# Fitting a nanobody to ribosomal protein uL23

A phenylalanine sits in a loop of the target, between an isoleucine and an aspartate, so that greasy surface and negative charge lie side by side. The target is the large ribosomal subunit protein uL23 from Planctomycetota, and the binder is a nanobody of 115 residues. Structures and binding effects alike are computed rather than measured, and the predictions may be mistaken.

Target sequence: MRDPRQIVLRPLLNEKGELLKQRVRAYPFEVAVSATKIEIRNAIEQIFDNVKVVAVRTMMRKGKMRRLRYKTGRTRHWKRALVFLSPDSTIDM

Starting nanobody: QVQLVESGGALVQPGGSLRLSCAASGFTLKNAKLRWYRQAPGKEREWVAGMDMYLNLASYEDSVKGRFTISRDDARNTVYLQMNSLKPEDTAVYYCNVEDSGDYWGQGTQVTVSS

The predicted pose of the binder on its target:
Amino acid sequence: MRDPRQIVLRPLLNEKGELLKQRVRAYPFEVAVSATKIEIRNAIEQIFDNVKVVAVRTMMRKGKMRRLRYKTGRTRHWKRALVFLSPDSTIDM
Amino acid sequence: QVQLVESGGALVQPGGSLRLSCAASGFTLKNAKLRWYRQAPGKEREWVAGMDMYLNLASYEDSVKGRFTISRDDARNTVYLQMNSLKPEDTAVYYCNVEDSGDYWGQGTQVTVSS
Repeated sequence: MRDPRQIVLRPLLNEKGELLKQRVRAYPFEVAVSATKIEIRNAIEQIFDNVKVVAVRTMMRKGKMRRLRYKTGRTRHWKRALVFLSPDSTIDM
Repeated sequence: QVQLVESGGALVQPGGSLRLSCAASGFTLKNAKLRWYRQAPGKEREWVAGMDMYLNLASYEDSVKGRFTISRDDARNTVYLQMNSLKPEDTAVYYCNVEDSGDYWGQGTQVTVSS
């Protein structure tokens, strides 16, 4: 089993994640591109004490277009995960 | 030589507040998993709250949600536990624990909530 921090890379704060957290208790993270839903569930439950994951949804996202000097480029593709917790579980984001 | 030192425990009245500190030396907390535990006399040590320092995310045991808050000061390599609306049942020795490449514990700080 991989180190949970190699699977869950960062929380996605100050994006659409705050609206999803408020409406449907979905917690958004950037995860390793190779991570499966099972790995993400296990990693979240290892990272946080007293947390139960009820569902994980993943989606691949295109990198952002960035301008550097006289050239435009796209940052790397990345994987976003929405982690749904049981009603008794919360993460303080 | 990793060392964790808790401080801030005191005697307070019900409804009062305290802030506990856990200062680390010998390593950086920046990527650690830090937990607060407490142990009341005659009881087993129980988990209270924790923070994954890498993700900067916290979770709390049900009986302390809304009353206790973890915060951090990376410049001081210290994590805090702000305890509000204290109750007699919060009376315990509070320990910080760091788990990563090893399992490290502080010596504990006594919190007493009594009239």

Numbering runs sequentially along each chain, without an antibody scheme. The phenylalanine is the target's Phe48, flanked by Ile47 and Asp49. The nanobody's CDR1 loop faces the target's Arg5 and Asp49, while CDR2 lies along a hydrophobic patch that includes Pro11, Phe29, Phe48, Ile91 and Met93. Each step changes the parent, meaning the best design so far. Changed residues always belong to the binder, and their contact partners to the target.

## 1. Position 55

The variant with alanine in place of Leu55 is predicted to underperform the parent in binding. The leucine, in CDR2, rests against Ile47, whereas the alanine variant cannot be placed reliably on the target. A lone methyl group probably covers too little of this hydrophobic surface. Leucine stays.

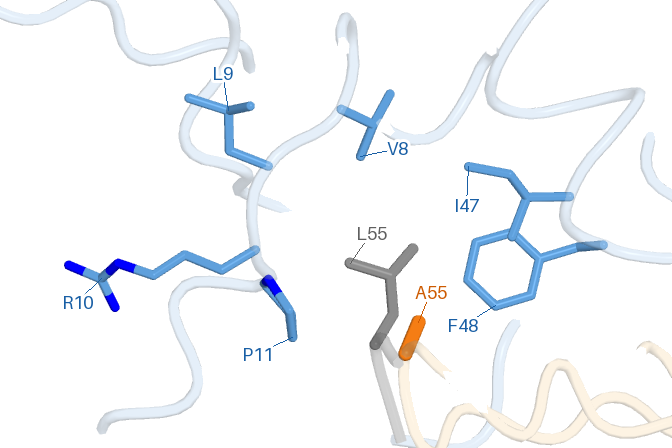
Alanine in place of Leu55 near Val8, Pro11, Ile47 and Phe48, with the old side chain gray, the new one orange and target residues blue, as in all close-ups. Only one of the repeated predictions is pictured each time, with dashes for its possible hydrogen bonds; the text goes by what most predictions agree on, which may be fewer bonds.

## 2. Position 59

If valine is put in place of Ser59, predicted binding is much better. The CDR2 serine only grazes Phe48, Asp49 and Thr90. Valine settles against Phe48, Asp49 and Ile91, and the binder's Leu55 now reaches Phe48 too. A compact, greasy side chain seems to fill space that serine leaves open. This variant becomes the parent.

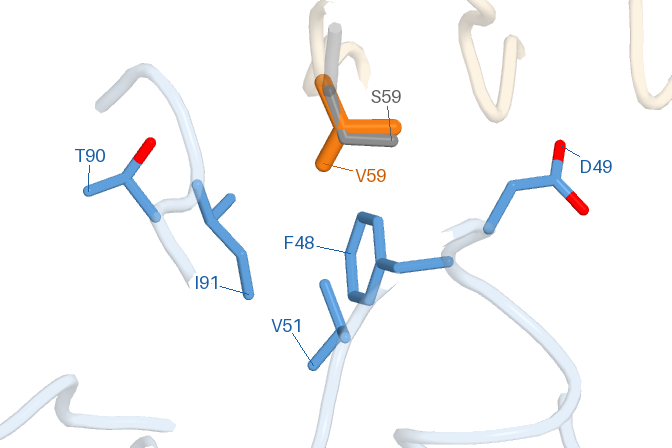
Valine in place of Ser59, beside the target's Phe48, Asp49, Thr90 and Ile91.

## 3. Position 59

Isoleucine in place of Val59 appears to impair predicted binding severely. Valine's fit against Phe48, Asp49 and Ile91 gives way to an uncertain placement of the whole binder. Isoleucine is just one carbon larger, which suggests little room for extra hydrocarbon here. Valine stays.

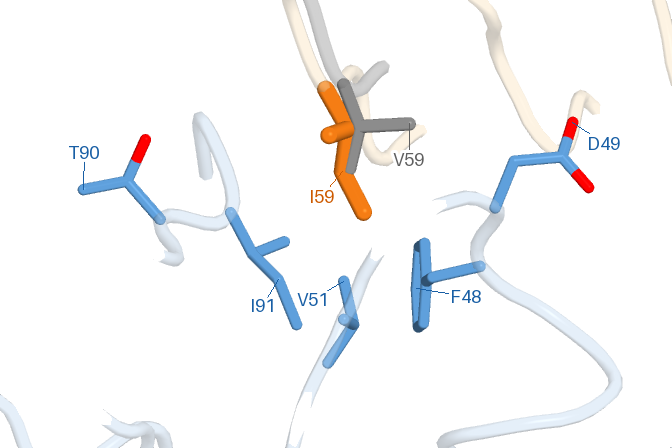
Isoleucine in place of Val59, with the target's Phe48, Asp49 and Ile91.

## 4. Positions 35, 55 and 58

A variant with asparagine in place of Arg35, valine in place of Leu55 and valine in place of Ala58 is set against the parent, and its computed binding is far inferior. In the parent, Arg35 of CDR1 forms a salt bridge with Asp49, Leu55 touches Val8, Ile47 and Phe48, and Ala58 of CDR2 makes a backbone-to-backbone hydrogen bond with Asp92. No dependable complex emerges for the variant. Lost charge and shorter hydrophobic reach are both plausible causes, and all three changes are dropped.

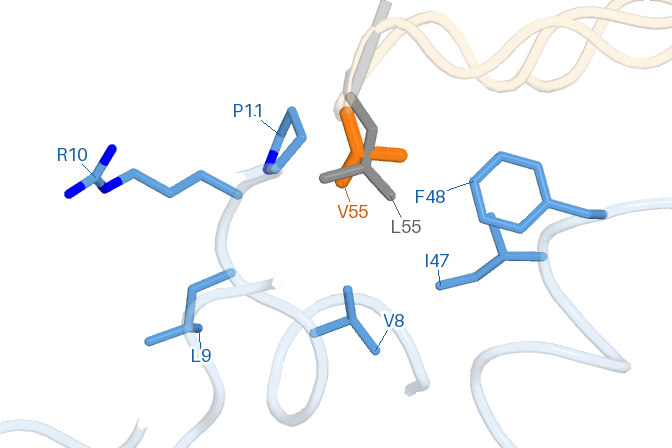
Valine in place of Leu55, laid onto the parent's pose near the target's Val8, Ile47 and Phe48.

## 5. Positions 54 and 59

Phenylalanine in place of Tyr54, with serine in place of Val59, appears detrimental to predicted binding. Either ring at position 54, in CDR2, lies against Arg5. Serine, however, gives up Phe48 and Ile91 and only brushes Asp49 and Thr90. Given step 2, serine is the likelier culprit, although the ring change is not tested alone. The parent stands.

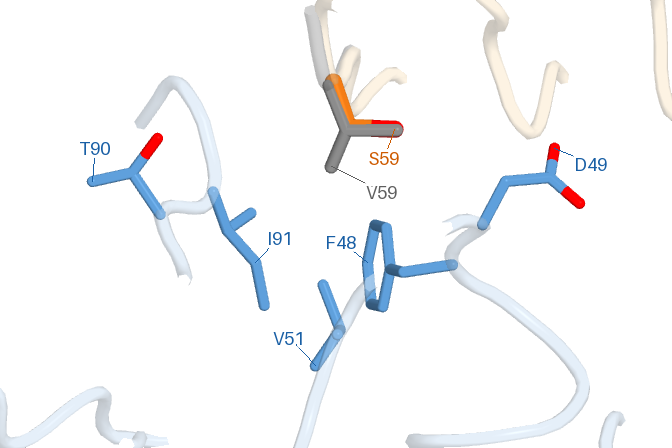
Serine in place of Val59, near the target's Phe48, Asp49, Thr90 and Ile91.

## 6. Position 59

For predicted binding, leucine in place of Val59 is very harmful. Where valine nestles against Phe48, Asp49 and Ile91, leucine leaves the binder without a well-defined position. As with isoleucine, the larger greasy side chain probably crowds the spot. Valine stays.

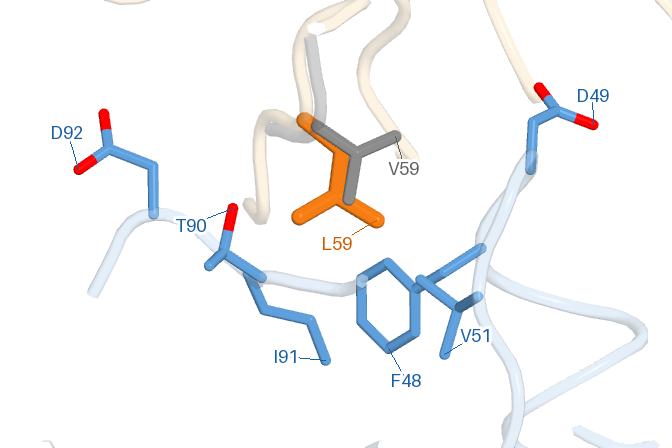
Leucine in place of Val59, laid onto the parent's pose beside the target's Phe48, Asp49 and Ile91.

## 7. Positions 52 and 54

The variant with alanine in place of Asp52 and tryptophan in place of Tyr54 outperforms the parent in modelled binding. Asp52, in CDR2, has a salt bridge with Arg5 and contacts Ile47, while alanine only skims Ile47 and Phe48. Tryptophan keeps tyrosine's contact with Arg5 and extends to Ile47. Its broad ring may compensate for the lost bridge, or removing a charge from beside hydrophobic surface may itself help. Both changes are carried forward.

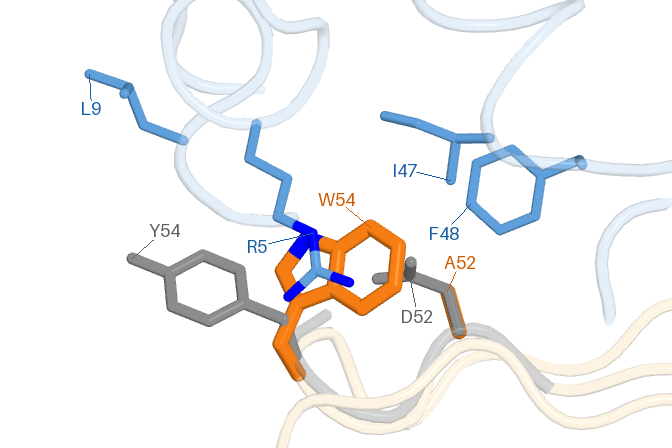
Tryptophan in place of Tyr54 and alanine in place of Asp52, with the target's Arg5, Ile47 and Phe48.

## 8. Position 33

If methionine is put in place of Lys33, binding is predicted to be much poorer. This CDR1 lysine forms a salt bridge with Asp49 and hydrogen-bonds to the backbone of Gln46 and Ile47. Methionine can do neither and leans on Pro4 and Ile47 instead.

The binder's Arg35 and Tyr37 gain hydrogen bonds to the Gln46 backbone and Asp49 respectively, while its Trp47 loses one to Asp49. The reshuffle evidently does not make up for lysine's charged tip, so lysine stays.

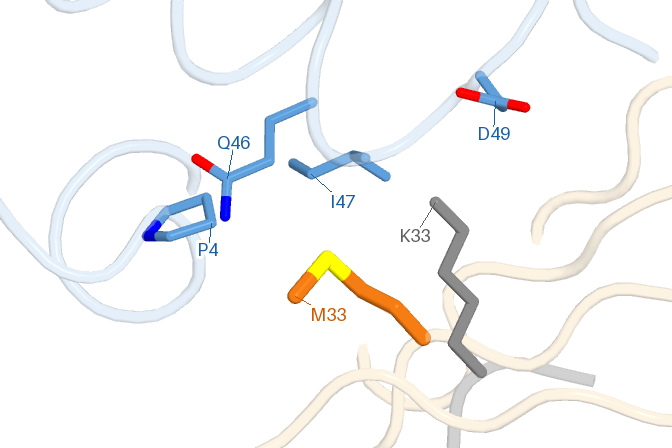
Methionine in place of Lys33, near the target's Pro4, Gln46, Ile47 and Asp49.

## 9. Positions 57 and 58

Isoleucine in place of Leu57, with leucine in place of Ala58, appears to weaken predicted binding greatly. Position 57, in CDR2, still meets Pro11, Phe29, Phe48, Ile91 and Met93, and position 58 keeps its backbone bond to Asp92. The binder's framework Tyr60 loses touch with Asp92, but its Lys33 and Trp54 gain contacts with Ile47 and the Val8 backbone. These shifts do not explain so large a drop. Neither change is kept.

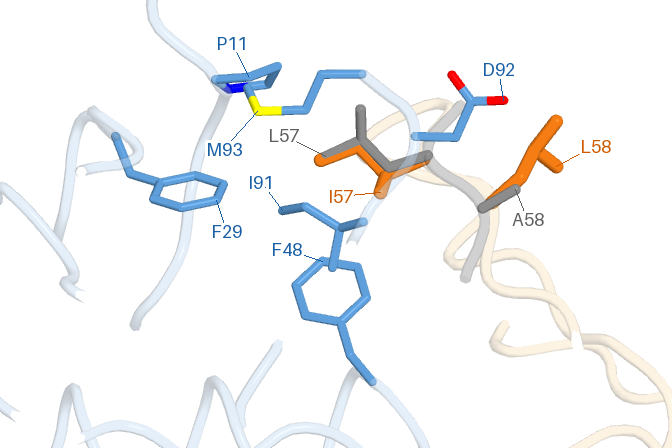
Isoleucine in place of Leu57 and leucine in place of Ala58, with the target's Pro11, Phe29, Phe48, Ile91, Asp92 and Met93.

## 10. Positions 31, 35 and 55

With aspartate in place of Asn31, serine in place of Arg35 and isoleucine in place of Leu55, computed binding proves far inferior to the parent's. The parent has a backbone hydrogen bond between Asn31 of CDR1 and Arg5, the Arg35 bridge to Asp49, and Leu55 against Pro11, Ile47 and Phe48. The variant finds no trustworthy placement. Losing arginine is a suspect shared with step 4, but so is branching next to the backbone at position 55. The parent stands.

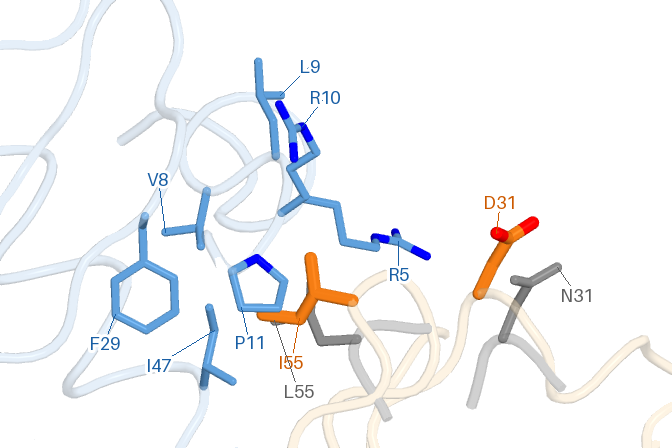
Isoleucine in place of Leu55 and aspartate in place of Asn31, with the target's Arg5, Pro11 and Ile47.

## 11. Position 57

Phenylalanine in place of Leu57 appears highly detrimental to predicted binding. The ring keeps all of leucine's partners and adds Leu13, but the binder's Val59 loses Ile91. Gains elsewhere, including the binder's Ala52 against Phe48, do not rescue it. The ring may be too bulky for the patch, a reminder that touching more residues need not mean fitting better. Leucine stays.

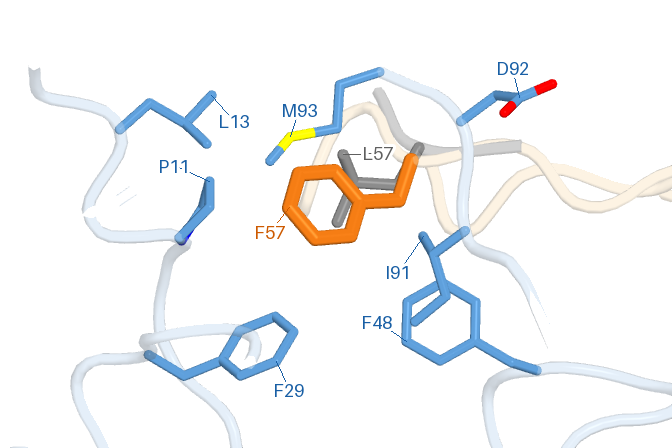
Phenylalanine in place of Leu57, among the target's Pro11, Leu13, Phe29, Phe48, Ile91 and Met93.

## 12. Positions 31, 55 and 59

For predicted binding, the combination of aspartate in place of Asn31, phenylalanine in place of Leu55 and asparagine in place of Val59 is beneficial. Aspartate keeps the backbone hydrogen bond with Arg5, and its charge may suit that positive neighbor. Phenylalanine leaves Phe48 but keeps Pro11 and Ile47 and spreads onto Val8, Leu9, Arg10 and Phe29.

Asparagine trades valine's contacts with Phe48 and Ile91 for a hydrogen bond to the Asp49 backbone, while the binder's Lys33 loses its bond to Gln46. The ring's wider coverage is an appealing explanation, but no change is isolated. All three are carried forward.

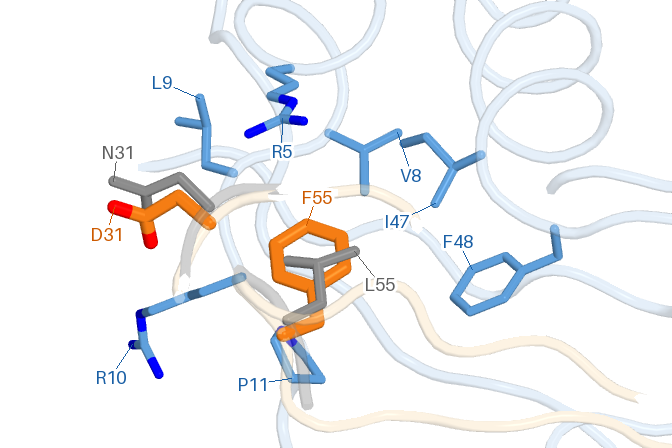
Phenylalanine in place of Leu55 and aspartate in place of Asn31, with the target's Arg5, Val8, Leu9, Arg10, Pro11 and Ile47.

## 13. Positions 35 and 58

The variant with methionine in place of Arg35 and leucine in place of Ala58 is predicted to underperform the parent badly. The parent's Arg35 bridges to Asp49 and its Ala58 bonds to the Asp92 backbone, but the variant's placement is unresolved. Methionine offers length without charge. Since Leu58 allows a defined complex in step 9, suspicion leans toward the missing arginine. Both changes are dropped.

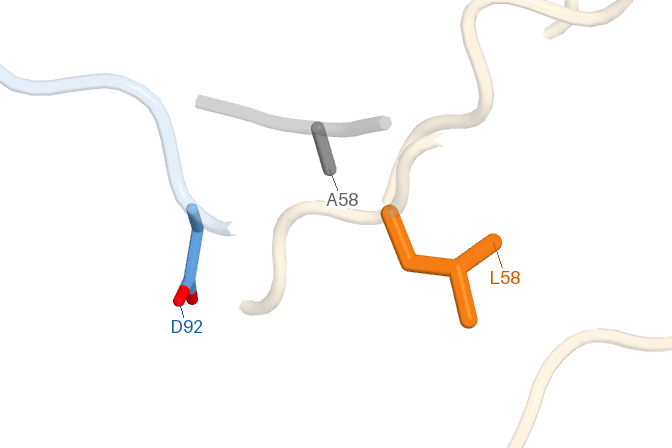
Leucine in place of Ala58, beside the target's Asp92.

## 14. Positions 33, 54 and 59

If phenylalanine is put in place of Lys33, aspartate in place of Trp54 and lysine in place of Asn59, predicted binding is much poorer. These changes remove lysine's links to Asp49 and the Ile47 backbone, the ring covering Arg5 and Ile47, and the amide bonded to the Asp49 backbone. No credible complex results. Step 8 suggests that losing Lys33 could be enough, though the others may contribute. The parent stands.

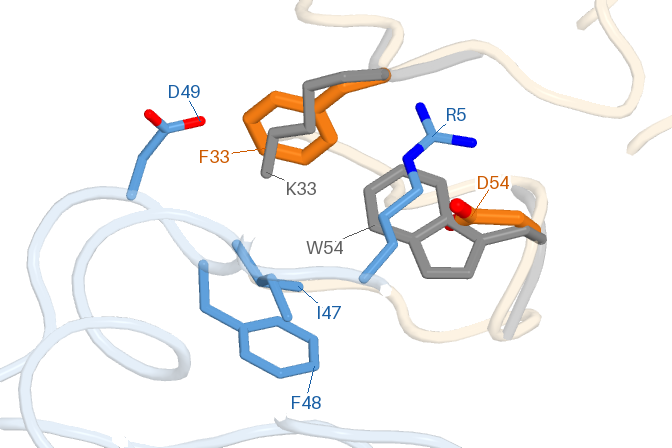
Phenylalanine in place of Lys33 and aspartate in place of Trp54, laid onto the parent's pose near the target's Arg5, Ile47 and Asp49.

## 15. Positions 32, 57 and 59

Valine in place of Ala32, phenylalanine in place of Leu57 and leucine in place of Asn59 together appear to impair predicted binding sharply. Ala32, in CDR1, lightly touches Arg5, while valine has no consistent partner. Phe57 reaches Leu13 but loses Ile91 and Met93, and Leu59 exchanges the Asp49 backbone bond for contact with Phe48. The latter two residues each fare poorly alone in earlier parents, so crowding is plausible. None is kept.

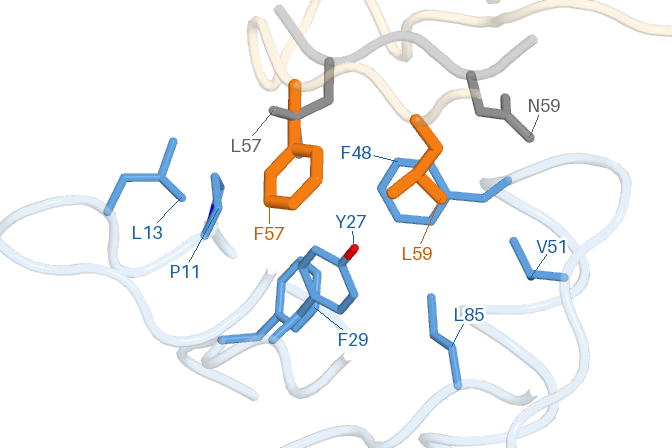
Phenylalanine in place of Leu57 and leucine in place of Asn59, with the target's Pro11, Leu13, Phe29 and Phe48.

## 16. Positions 35, 55 and 57

A variant with asparagine in place of Arg35, leucine in place of Phe55 and phenylalanine in place of Leu57 is compared with the parent, and its computed binding is far inferior. It gives up the arginine's bridge to Asp49, the broad ring over Val8 to Pro11, and leucine's fit among Phe29, Phe48, Ile91 and Met93. The model cannot settle on a complex. Exchanging the ring and the leucine while also removing a charge leaves the cause open. The parent stands.

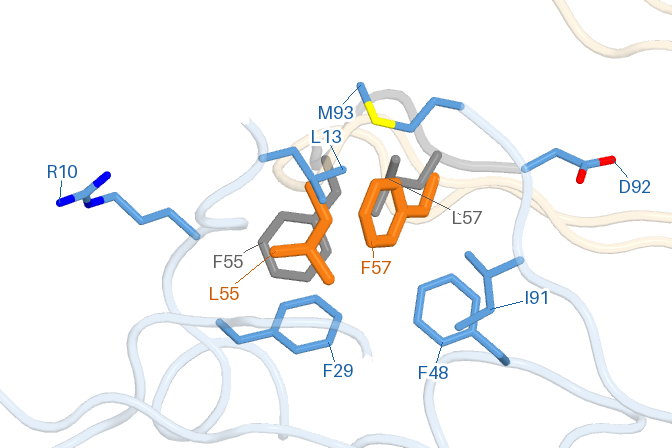
Phenylalanine in place of Leu57 and leucine in place of Phe55, with the target's Arg10, Phe29, Phe48, Ile91 and Met93.

## What this target wants from a binder

The best design comes from step 12. It has a confidently modelled interface and is predicted to bind far better than the start, from which it differs by Asp31, Ala52, Trp54, Phe55 and Asn59.

Final nanobody: QVQLVESGGALVQPGGSLRLSCAASGFTLKDAKLRWYRQAPGKEREWVAGMAMWFNLANYEDSVKGRFTISRDDARNTVYLQMNSLKPEDTAVYYCNVEDSGDYWGQGTQVTVSS

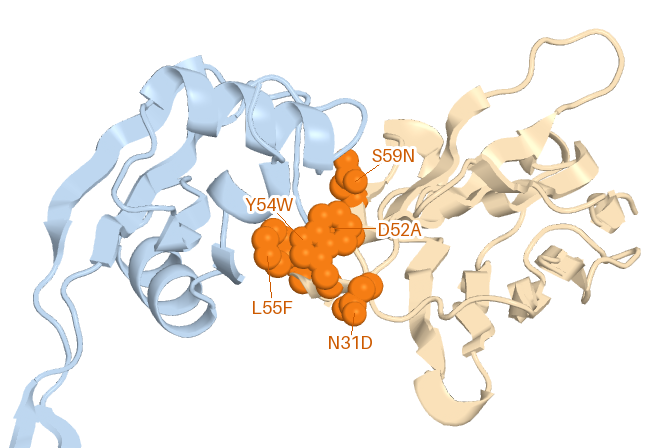
The final complex, with the target pale blue, the binder pale orange and side chains that differ from the start as orange spheres.

The predictions favor positive charge facing the target's Asp49, supplied by the binder's Lys33 and Arg35. Lysine has direct support from a single change. Every variant lacking Arg35 fares much worse, though each carries other changes too.

Along CDR2, they favor tryptophan at 54 over the target's Arg5 and Ile47, accompanied by alanine at 52, and phenylalanine at 55 over Val8 to Pro11. Both rings arrive with other changes, so their credit is shared. Position 57 does best with leucine in the patch around Phe29 and Phe48. Position 59 suits a compact side chain, either valine for hydrophobic contact or, alongside Asp31 and Phe55, asparagine for a hydrogen bond.

At the edges, the binder's Asp31 and Ala58 make backbone hydrogen bonds with Arg5 and Asp92. Its framework adds Trp47 against Asp49 and Asn50, Tyr60 against Asp92, and Lys65 bonded to Thr90. The binder's Asp62 sits near the target's Asp88, a possible repulsion that remains untested.

The predictions argue against neutralizing position 33 or 35, shrinking 55, putting phenylalanine at 57, or placing isoleucine or leucine at 59. Larger residues at 58 appear only in unfavorable combinations, so alanine is the safer choice there.